Q: What surface of the target does the binder cover?

A: A mostly helical face of the transcriptional regulatory protein YycF, along with neighbouring loops. It mixes exposed hydrophobic side chains with charged ones. The structures and the verdicts on binding all come from computation, not measurement.

Q: Here is the target: MVVDPDADSRKRVVELLREAARAARDPGTSAGPGAVAPPTDESHTLAVHEADNGNAAWALVEVVKPDLVVAEILLEGLSGMQLLRRLRERYEADAPAMIFVTTMSNEVDRYWALRNGATAYIIKPFDDEFLRARATKFFEDRDEGGLDLDSNWIAVP

And here is the starting design, a 94-residue minibinder: SLSEEIREDVKFLRDLALNLVRLIGPKSERGKRVFKELMREIKKQFGVDPDSEEFPDDKFDPSPPNFDLSEEELVFRLNLYLDGSPNFVDDLLQ

Modelled complex:
């Protein structure tokens, strides 16, 4: 699930997640310039759901039960921080992984997010490869049984 | 342990609240009221009393970390980190 009020940022993150899922399926080949459109093989297609505010994202989690949430912190309704904390409290060990992609660059925000169980904290503007690499590792670890998904990543541009 | 993690989270929020109260006046009636209400809300949300004996404000009160944040920035973050209305801390300051 991708949660961001900015449609362009949201679409960019969705594209990077789809590239990462494909790369995790076919390790050893990076998507280069001029990559062909995504394959039509539905058995390995990443299902991506989108929301543009925190309340919609919170409601959607119960229906979709996502494995990964990539969210901005600055959301209408529930903030990304409030969403993270509610997910941990409600789902405990079954909570989706949370990656923040946010304009909030202060060290206290990153500290609080990571302490509250965020998997990664990525500050906008970011290098596409940085998000793609983090997401690829997440999808690879899931395919191997998902036992070591608790790696916290700090991303500073 | 989980209990220790919750206590560290409560301590961090208390330190943010102390930074805010330092700016508005820790000895003022407003500063004392705002601090008390923030500690009450933290206890409500985390189940740990930030003013318990485990967080003593003893005779030697070492200053909490200075986050070098403005009053507005501290209010904004306390509203973001606490589960509640987006204006909760703003309303306390009135």
């Amino acid at each position: 699930m991708v949660v961001d009020p900015d449609a362009d940022s949201r679409k960019r993150v969705v594209e990077l997640l789809r590239e990462a899922a494909r790369a995790a399926r076919d390790p050893g080949t990076s998507a280069g310039p001029g990559a062909v459109a995504p394959p039509t093989d539905e058995s390995h297609t990443l299902a991506v759901h989108e929301a543009d505010n925190g309340n919609a994202a919170w409601a959607l989690v119960e229906v979709v039960k996502p494995d990964l949430v990539v969210a901005e912190i600055l959301l209408e309704g529930l903030s990304g921080m409030q969403l993270l904390r509610r997910l941990r409290e409600r789902y405990e060990a079954d909570a989706p992984a949370m990656i923040f992609v946010t304009t909030m660059s202060n060290e206290v925000d990153r500290y609080w997010a990571l302490r509250n169980g965020a998997t990664a904290y990525i500050i906008k503007p970011f290098d596409d490869e940085f998000l793609r690499a983090r997401a690829t590792k997440f999808f690879e670890d899931r395919d191997e049984g998902g036992l070591d998904l608790d790696s916290n990543w700090i991303a500073v541009p | 342990s989980l209990s220790e993690e919750i206590r560290e989270d409560v301590k961090f929020l208390r330190d943010l609240a102390l930074n805010l109260v330092r700016l508005i006046g820790p000895k003022s009636e407003r500063g004392k009221r705002v601090f008390k209400e923030l500690m009450r809300e933290i206890k409500k949300q985390f189940g740990v009393d930030p003013d318990s004996e485990e967080f003593p404000d003893d005779k030697f009160d070492p200053s909490p970390p200075n986050f070098d944040l403005s009053e507005e920035e501290l209010v904004f973050r306390l509203n973001l980190y606490l589960d509640g209305s987006p204006n909760f801390v703003d309303d306390l300051l009135q």

How do they meet?

A: The binder's helix 1 lies along the target's Val108, Tyr111, Trp112 and Arg115, and helix 2 reaches the target's Arg85 and Trp112. Helix 3 and the following loop cover the target's Met104, Asp109 and residues from Ile73 to Arg86. Every mutation is in the binder and is made on the incumbent, the best design so far.

Q: Do Glu5 to Tyr, Asp9 to Gly and Leu13 to Trp, in helix 1, give better predicted affinity than the starting design has?

A: No, poorer. Glu5 and Asp9 engage the target's Arg115, while Asp9 and Leu13 rest against its Trp112. The variant cannot be placed reliably. Glycine removes a salt bridge and tends to loosen helices, and tryptophan may crowd the site.

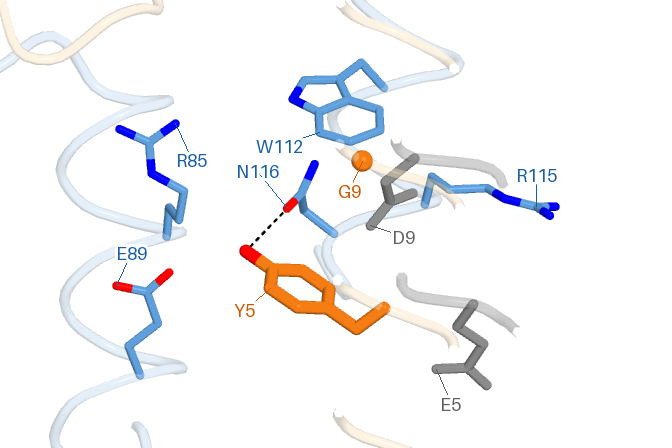
Glu5 to Tyr and Asp9 to Gly near the target's Trp112 and Arg115, with old side chains gray, new ones orange and target residues blue. In every panel, a dashed line is a polar contact in that particular model; the discussion ignores those that don't recur across predictions.

Q: How do Glu5 to Lys and Leu82 to Trp affect the computed favourability of binding?

A: It goes down. Glu5 hydrogen-bonds to the target's Arg115 through backbone, whereas lysine only grazes it, perhaps repelled by like charge. Trp82 keeps the loop's backbone bond to the target's Gln82, but the binder's Gln45 loses its bond to the target's Arg85.

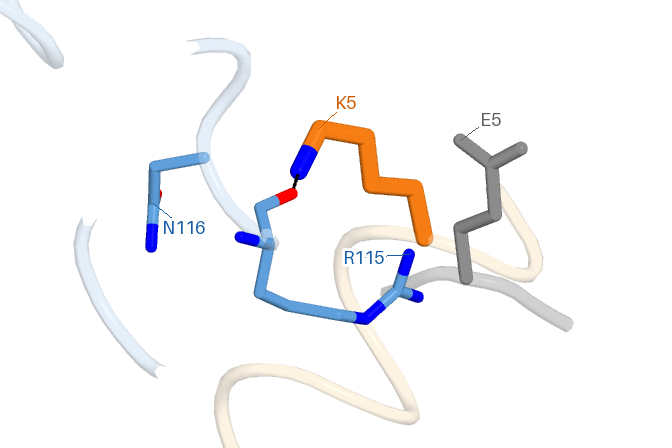
Glu5 to Lys beside the target's Arg115 and Asn116.

Q: Does modelled binding survive Asp9 to Glu, Gln45 to Glu and Phe46 to Asn intact?

A: No, it weakens greatly, and no dependable arrangement emerges. In helix 2, Gln45 and Phe46 lean on the target's Arg85, and Phe46 also meets its Trp112. Losing that ring is a plausible cause, though not an isolated one.

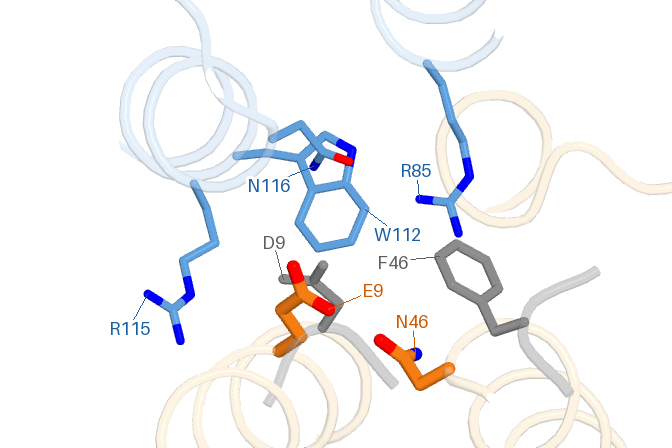
Asp9 to Glu and Phe46 to Asn, with the target's Arg85, Trp112 and Arg115.

Q: Phe76 to Leu and Leu80 to His, in helix 3: keep or toss?

A: Keep; predicted binding improves, making this the incumbent. Leu76 retains phenylalanine's contacts with the target's Leu74 and Met104, so a ring seems unnecessary. Position 80 moves from the target's Ile73 and Met104 to its Leu74 and Ser79, and the binder's Arg77 now reaches Met104. Neither mutation can claim the gain alone.

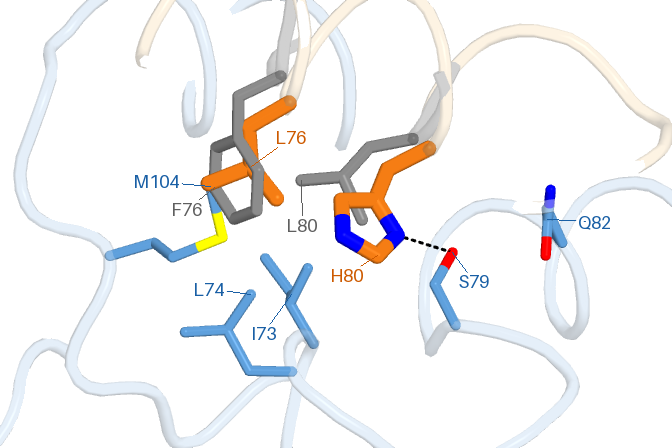
Leu80 to His and Phe76 to Leu among the target's Ile73, Leu74, Ser79 and Met104.

Q: Do Leu76 to Ile and Tyr81 to Ile represent a predicted improvement?

A: No, a regression. Ile76 loses the target's Leu74 and only brushes its Met104. Tyr81, in helix 3, fits against the target's Met81 and Trp112 and hydrogen-bonds to its Asp109. Isoleucine, shorter and without a hydroxyl, keeps only Trp112.

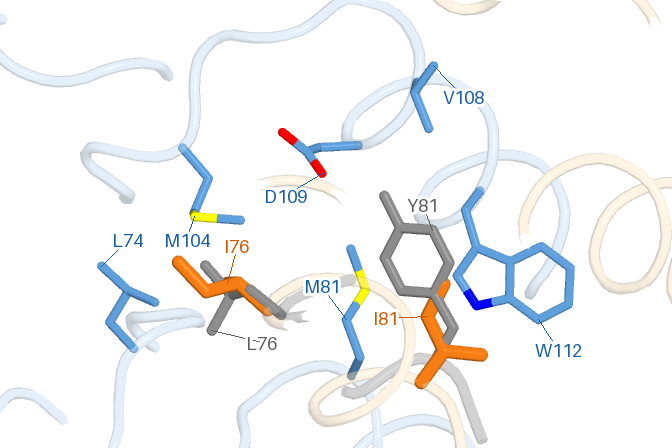
Tyr81 to Ile and Leu76 to Ile, with the target's Met81, Met104, Asp109 and Trp112.

Q: Do the loop mutations Leu69 to Ile and Asp83 to Glu give better expected affinity than the incumbent has?

A: No, far poorer, with no trustworthy placement. Leu69 merely skims the target's Asn106 and Val108, while Asp83 forms a salt bridge with its Arg86. Glutamate keeps the charge, so these contacts leave so large a drop unexplained.

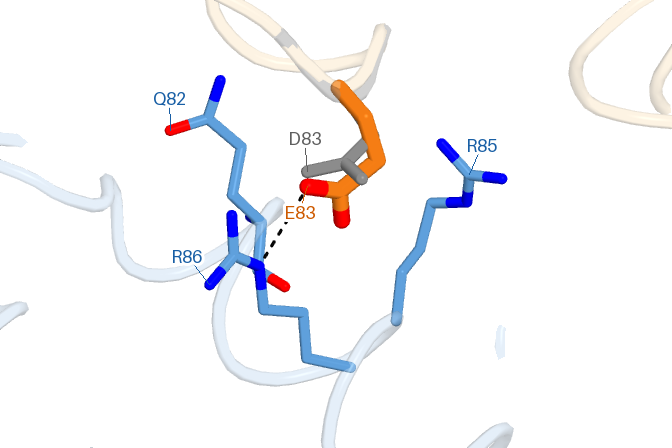
Asp83 to Glu near the target's Gln82, Arg85 and Arg86.

Q: What do Glu5 to Asn and Tyr81 to Asn do to the modelled favourability of binding?

A: It falls steeply, and the binder's position becomes uncertain. Glu5 offers a backbone bond to the target's Arg115, but Tyr81 looks the greater loss: asparagine is probably too short and polar to fill the space by the target's Met81 and Trp112.

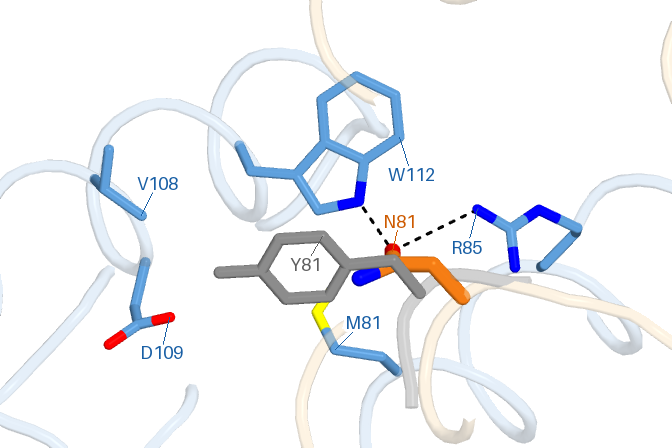
Tyr81 to Asn amid the target's Met81, Asp109 and Trp112.

Q: Does predicted binding come through Phe46 to His, Tyr81 to Glu and Asp83 to Phe intact?

A: No, it weakens severely, leaving no convincing complex. Hydrophobic rings beside the target's Trp112 give way to more polar groups, and the salt bridge to its Arg86 becomes impossible. Glu81 may also be repelled by the target's Asp109.

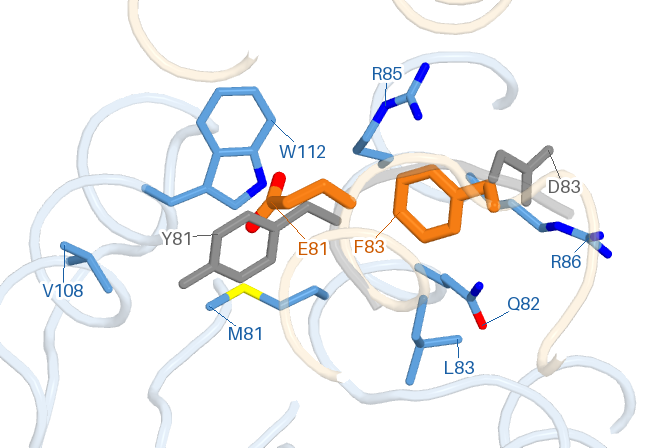
Tyr81 to Glu and Asp83 to Phe, overlaid on the incumbent's pose, near the target's Met81, Arg86 and Trp112.

Q: Asp9 to Val and Leu69 to Lys: keep or toss?

A: Toss; computed binding worsens greatly, and the docking is unreliable. Valine cannot replace Asp9's salt bridge to the target's Arg115, and lysine puts a charge near its Val108. Either could contribute.

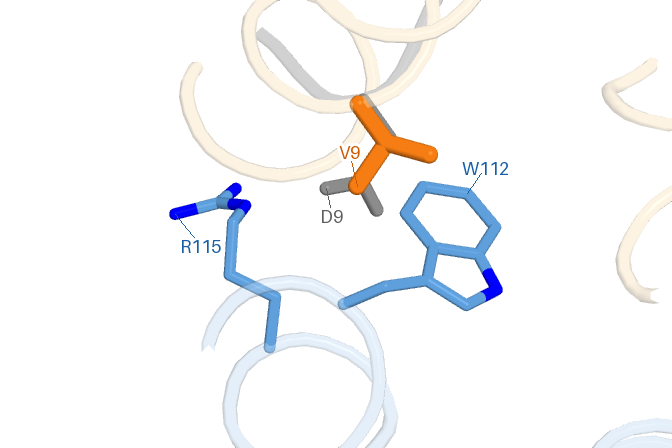
Asp9 to Val, overlaid on the incumbent's pose, beside the target's Trp112 and Arg115.

Q: Is the design with Glu8 to Tyr and Arg77 to Trp an improvement in modelled binding?

A: No, a large regression, without a credible binding mode. In the incumbent, Glu8 in helix 1 pairs with the target's Arg115, and Arg77 in helix 3 with its Asp109. Neutral rings can form neither salt bridge, and their bulk may fit poorly.

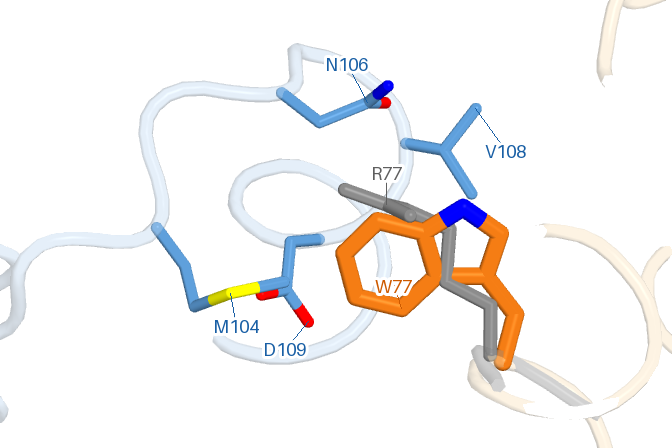
Arg77 to Trp near the target's Met104, Val108 and Asp109.

Q: Do Ile6 to Thr, Asp9 to Asn and His80 to Leu give better predicted affinity?

A: Yes, and this becomes the incumbent. Position 6 makes no consistent contact before or after. Asn9 stays against the target's Trp112 and trades the Arg115 salt bridge for a hydrogen bond to its Asn116, so charge appears dispensable here. Restored Leu80 regains the target's Met104, a fitting hydrophobic partner, although the binder's Glu5 loses its backbone bond. The individual contributions are unresolved.

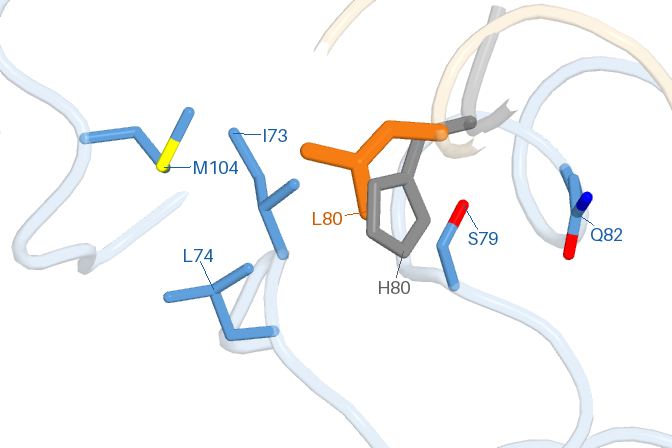
His80 to Leu among the target's Leu74, Ser79 and Met104.

Q: How does the computed favourability of binding respond to Glu8 to Pro and Ser52 to Asp?

A: It goes up, so both join the incumbent. Pro8 gives up the salt bridge but still rests on the target's Arg115, which now forms a salt bridge with the binder's Glu5 and a hydrogen bond with its Asn9. Proline usually disrupts helices, yet here it may reposition its neighbours usefully. Loop position 52 has no lasting target contact either way, though an indirect effect is possible.

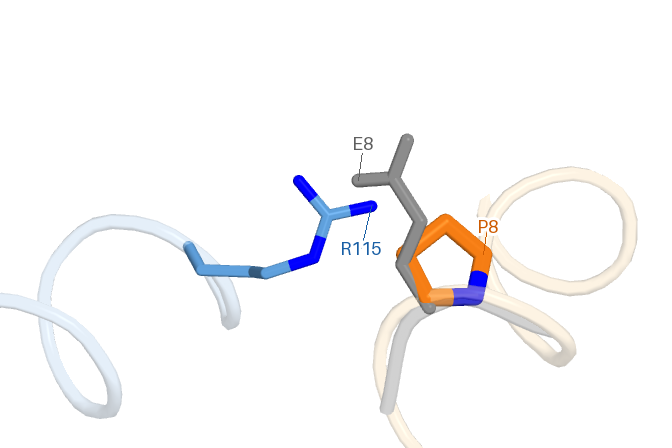
Glu8 to Pro beside the target's Arg115.

Q: Is binding predicted to survive Phe12 to Ala and Leu69 to Ile intact?

A: No, it weakens greatly. Phe12, in helix 1, spans the target's Val108, Tyr111 and Trp112, whereas alanine reaches only Trp112. The binder's Glu5 also loses its salt bridge. Ile69 is as peripheral as leucine, so the missing ring is the likelier cause.

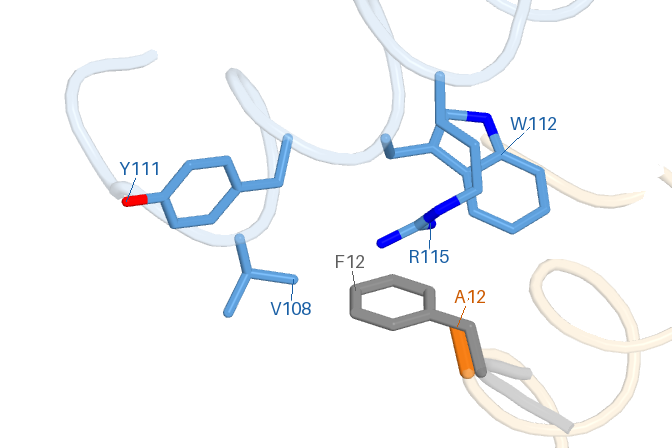
Phe12 to Ala facing the target's Val108, Tyr111 and Trp112.

Q: Gln45 to Ser, Leu80 to Ile and Leu82 to Glu: keep or toss?

A: Toss; expected binding worsens. Ser45 holds the target's Arg85 only through a backbone bond, and Glu82 preserves the one to its Gln82. Ile80 loses the target's Leu74. The binder's Leu76 shifts from the target's Met104 to Leu74, and its Arg77 sits less snugly against the target's Asp109, suggesting that helix 3 settles differently.

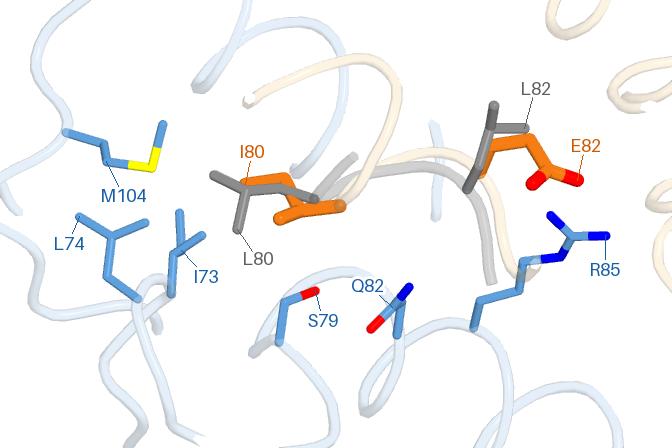
Leu80 to Ile and Leu82 to Glu, with the target's Leu74, Ser79, Gln82 and Met104.

Q: Do Arg77 to Tyr and Gly84 to Thr improve predicted binding?

A: No, they bring a large regression. Tyr77 touches more of the target, adding Asn106 and Val108, but forfeits the salt bridge to its Asp109. Loop position 84 stays marginal to the target's Gln82, though threonine may strain a turn that suits glycine. Broader contact need not mean a better fit.

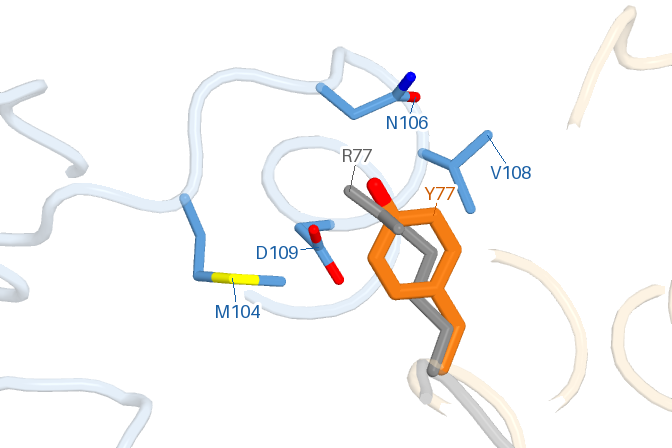
Arg77 to Tyr against the target's Met104, Asn106, Val108 and Asp109.

Q: Do Phe12 to Tyr, Leu13 to Gly and Tyr81 to Phe give better modelled affinity?

A: No, far poorer. Tyr12 loses the target's Tyr111, and Gly13 loses its Trp112. Phe81 has no hydroxyl for the target's Val108 and Asp109 and also leaves its Met81 and Trp112, making just a backbone bond to its Arg85. The hydroxyl may seat the ring, but the other mutations cloud that inference.

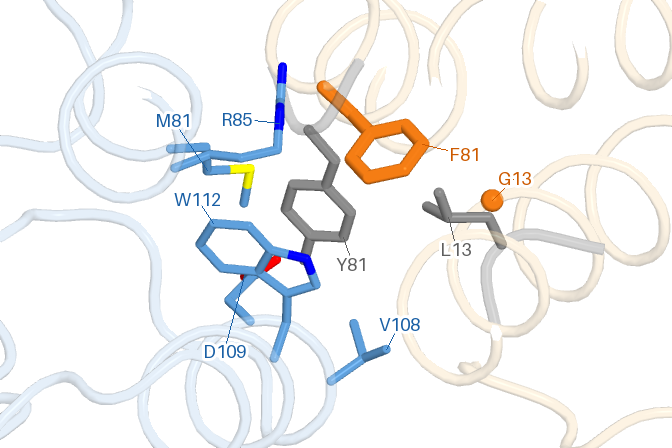
Tyr81 to Phe and Leu13 to Gly, with the target's Met81, Asp109 and Trp112.

Q: How is the predicted favourability of binding affected by Glu5 to Asn and Pro8 to Leu?

A: It is essentially unaffected, and the incumbent stays. Asn5 replaces the salt bridge to the target's Arg115 with a hydrogen bond, and Leu8 lies against that arginine as proline does. Neither the charge nor the proline seems essential.

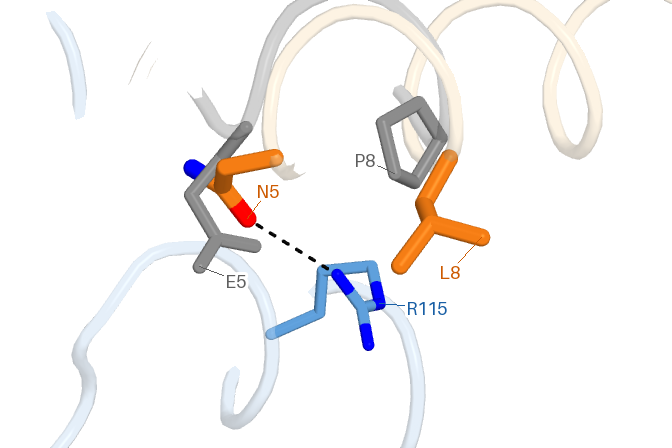
Glu5 to Asn and Pro8 to Leu around the target's Arg115.

Q: Does computed binding withstand Gln45 to Met, Leu80 to Arg and Asp83 to Asn?

A: No, it weakens drastically, and the binder finds no reliable seat. Methionine lacks Gln45's amide for the target's Arg85, and asparagine lacks Asp83's charge for its Arg86. Arg80 would also bring a charge to the target's hydrophobic Leu74 and Met104.

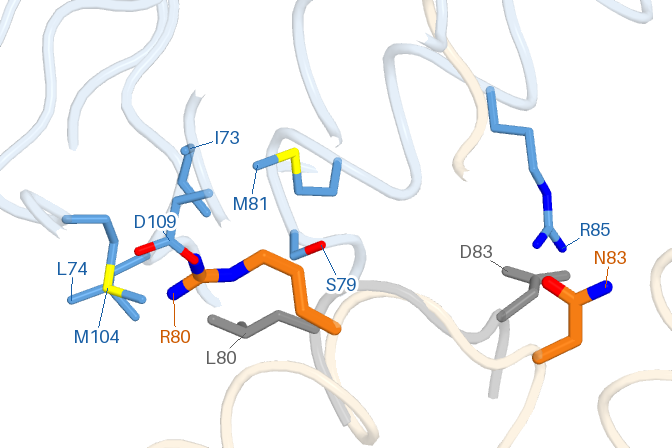
Leu80 to Arg and Asp83 to Asn, overlaid on the incumbent's pose, near the target's Leu74, Arg85 and Met104.

Q: Which design is best overall?

A: The one carrying Ile6 to Thr, Glu8 to Pro, Asp9 to Asn, Ser52 to Asp and Phe76 to Leu. It is predicted to bind far better than the start, with a confidently modelled interface.

Its sequence is: SLSEETRPNVKFLRDLALNLVRLIGPKSERGKRVFKELMREIKKQFGVDPDDEEFPDDKFDPSPPNFDLSEEELVLRLNLYLDGSPNFVDDLLQ

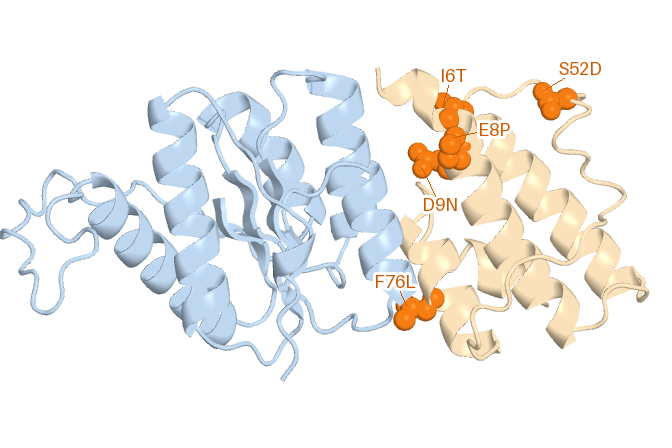
The whole final complex, with the target pale blue, the binder pale orange and side chains that differ from the start as orange spheres.

Q: What does this target want from a binder?

A: The mutations come in groups, so single positions are judged by inference. The predictions favor hydrophobic cover around the target's Trp112, from the binder's Phe12, Leu13, Phe46 and Tyr81, with Tyr81 also hydrogen-bonding to the target's Val108 and Asp109. They favor leucines at binder positions 76 and 80 for the target's Leu74 and Met104 patch.

Among polar contacts, they favor the binder's Arg77, Asp83 and Gln45 opposite the target's Asp109, Arg86 and Arg85, respectively. Near the target's Arg115, glutamate or asparagine suits binder position 5, proline or leucine position 8, and asparagine position 9.

They disfavor shrinking the hydrophobic anchors, replacing Tyr81 or Asp83, exchanging Arg77 for a ring, and placing positive charge at binder positions 5 or 80.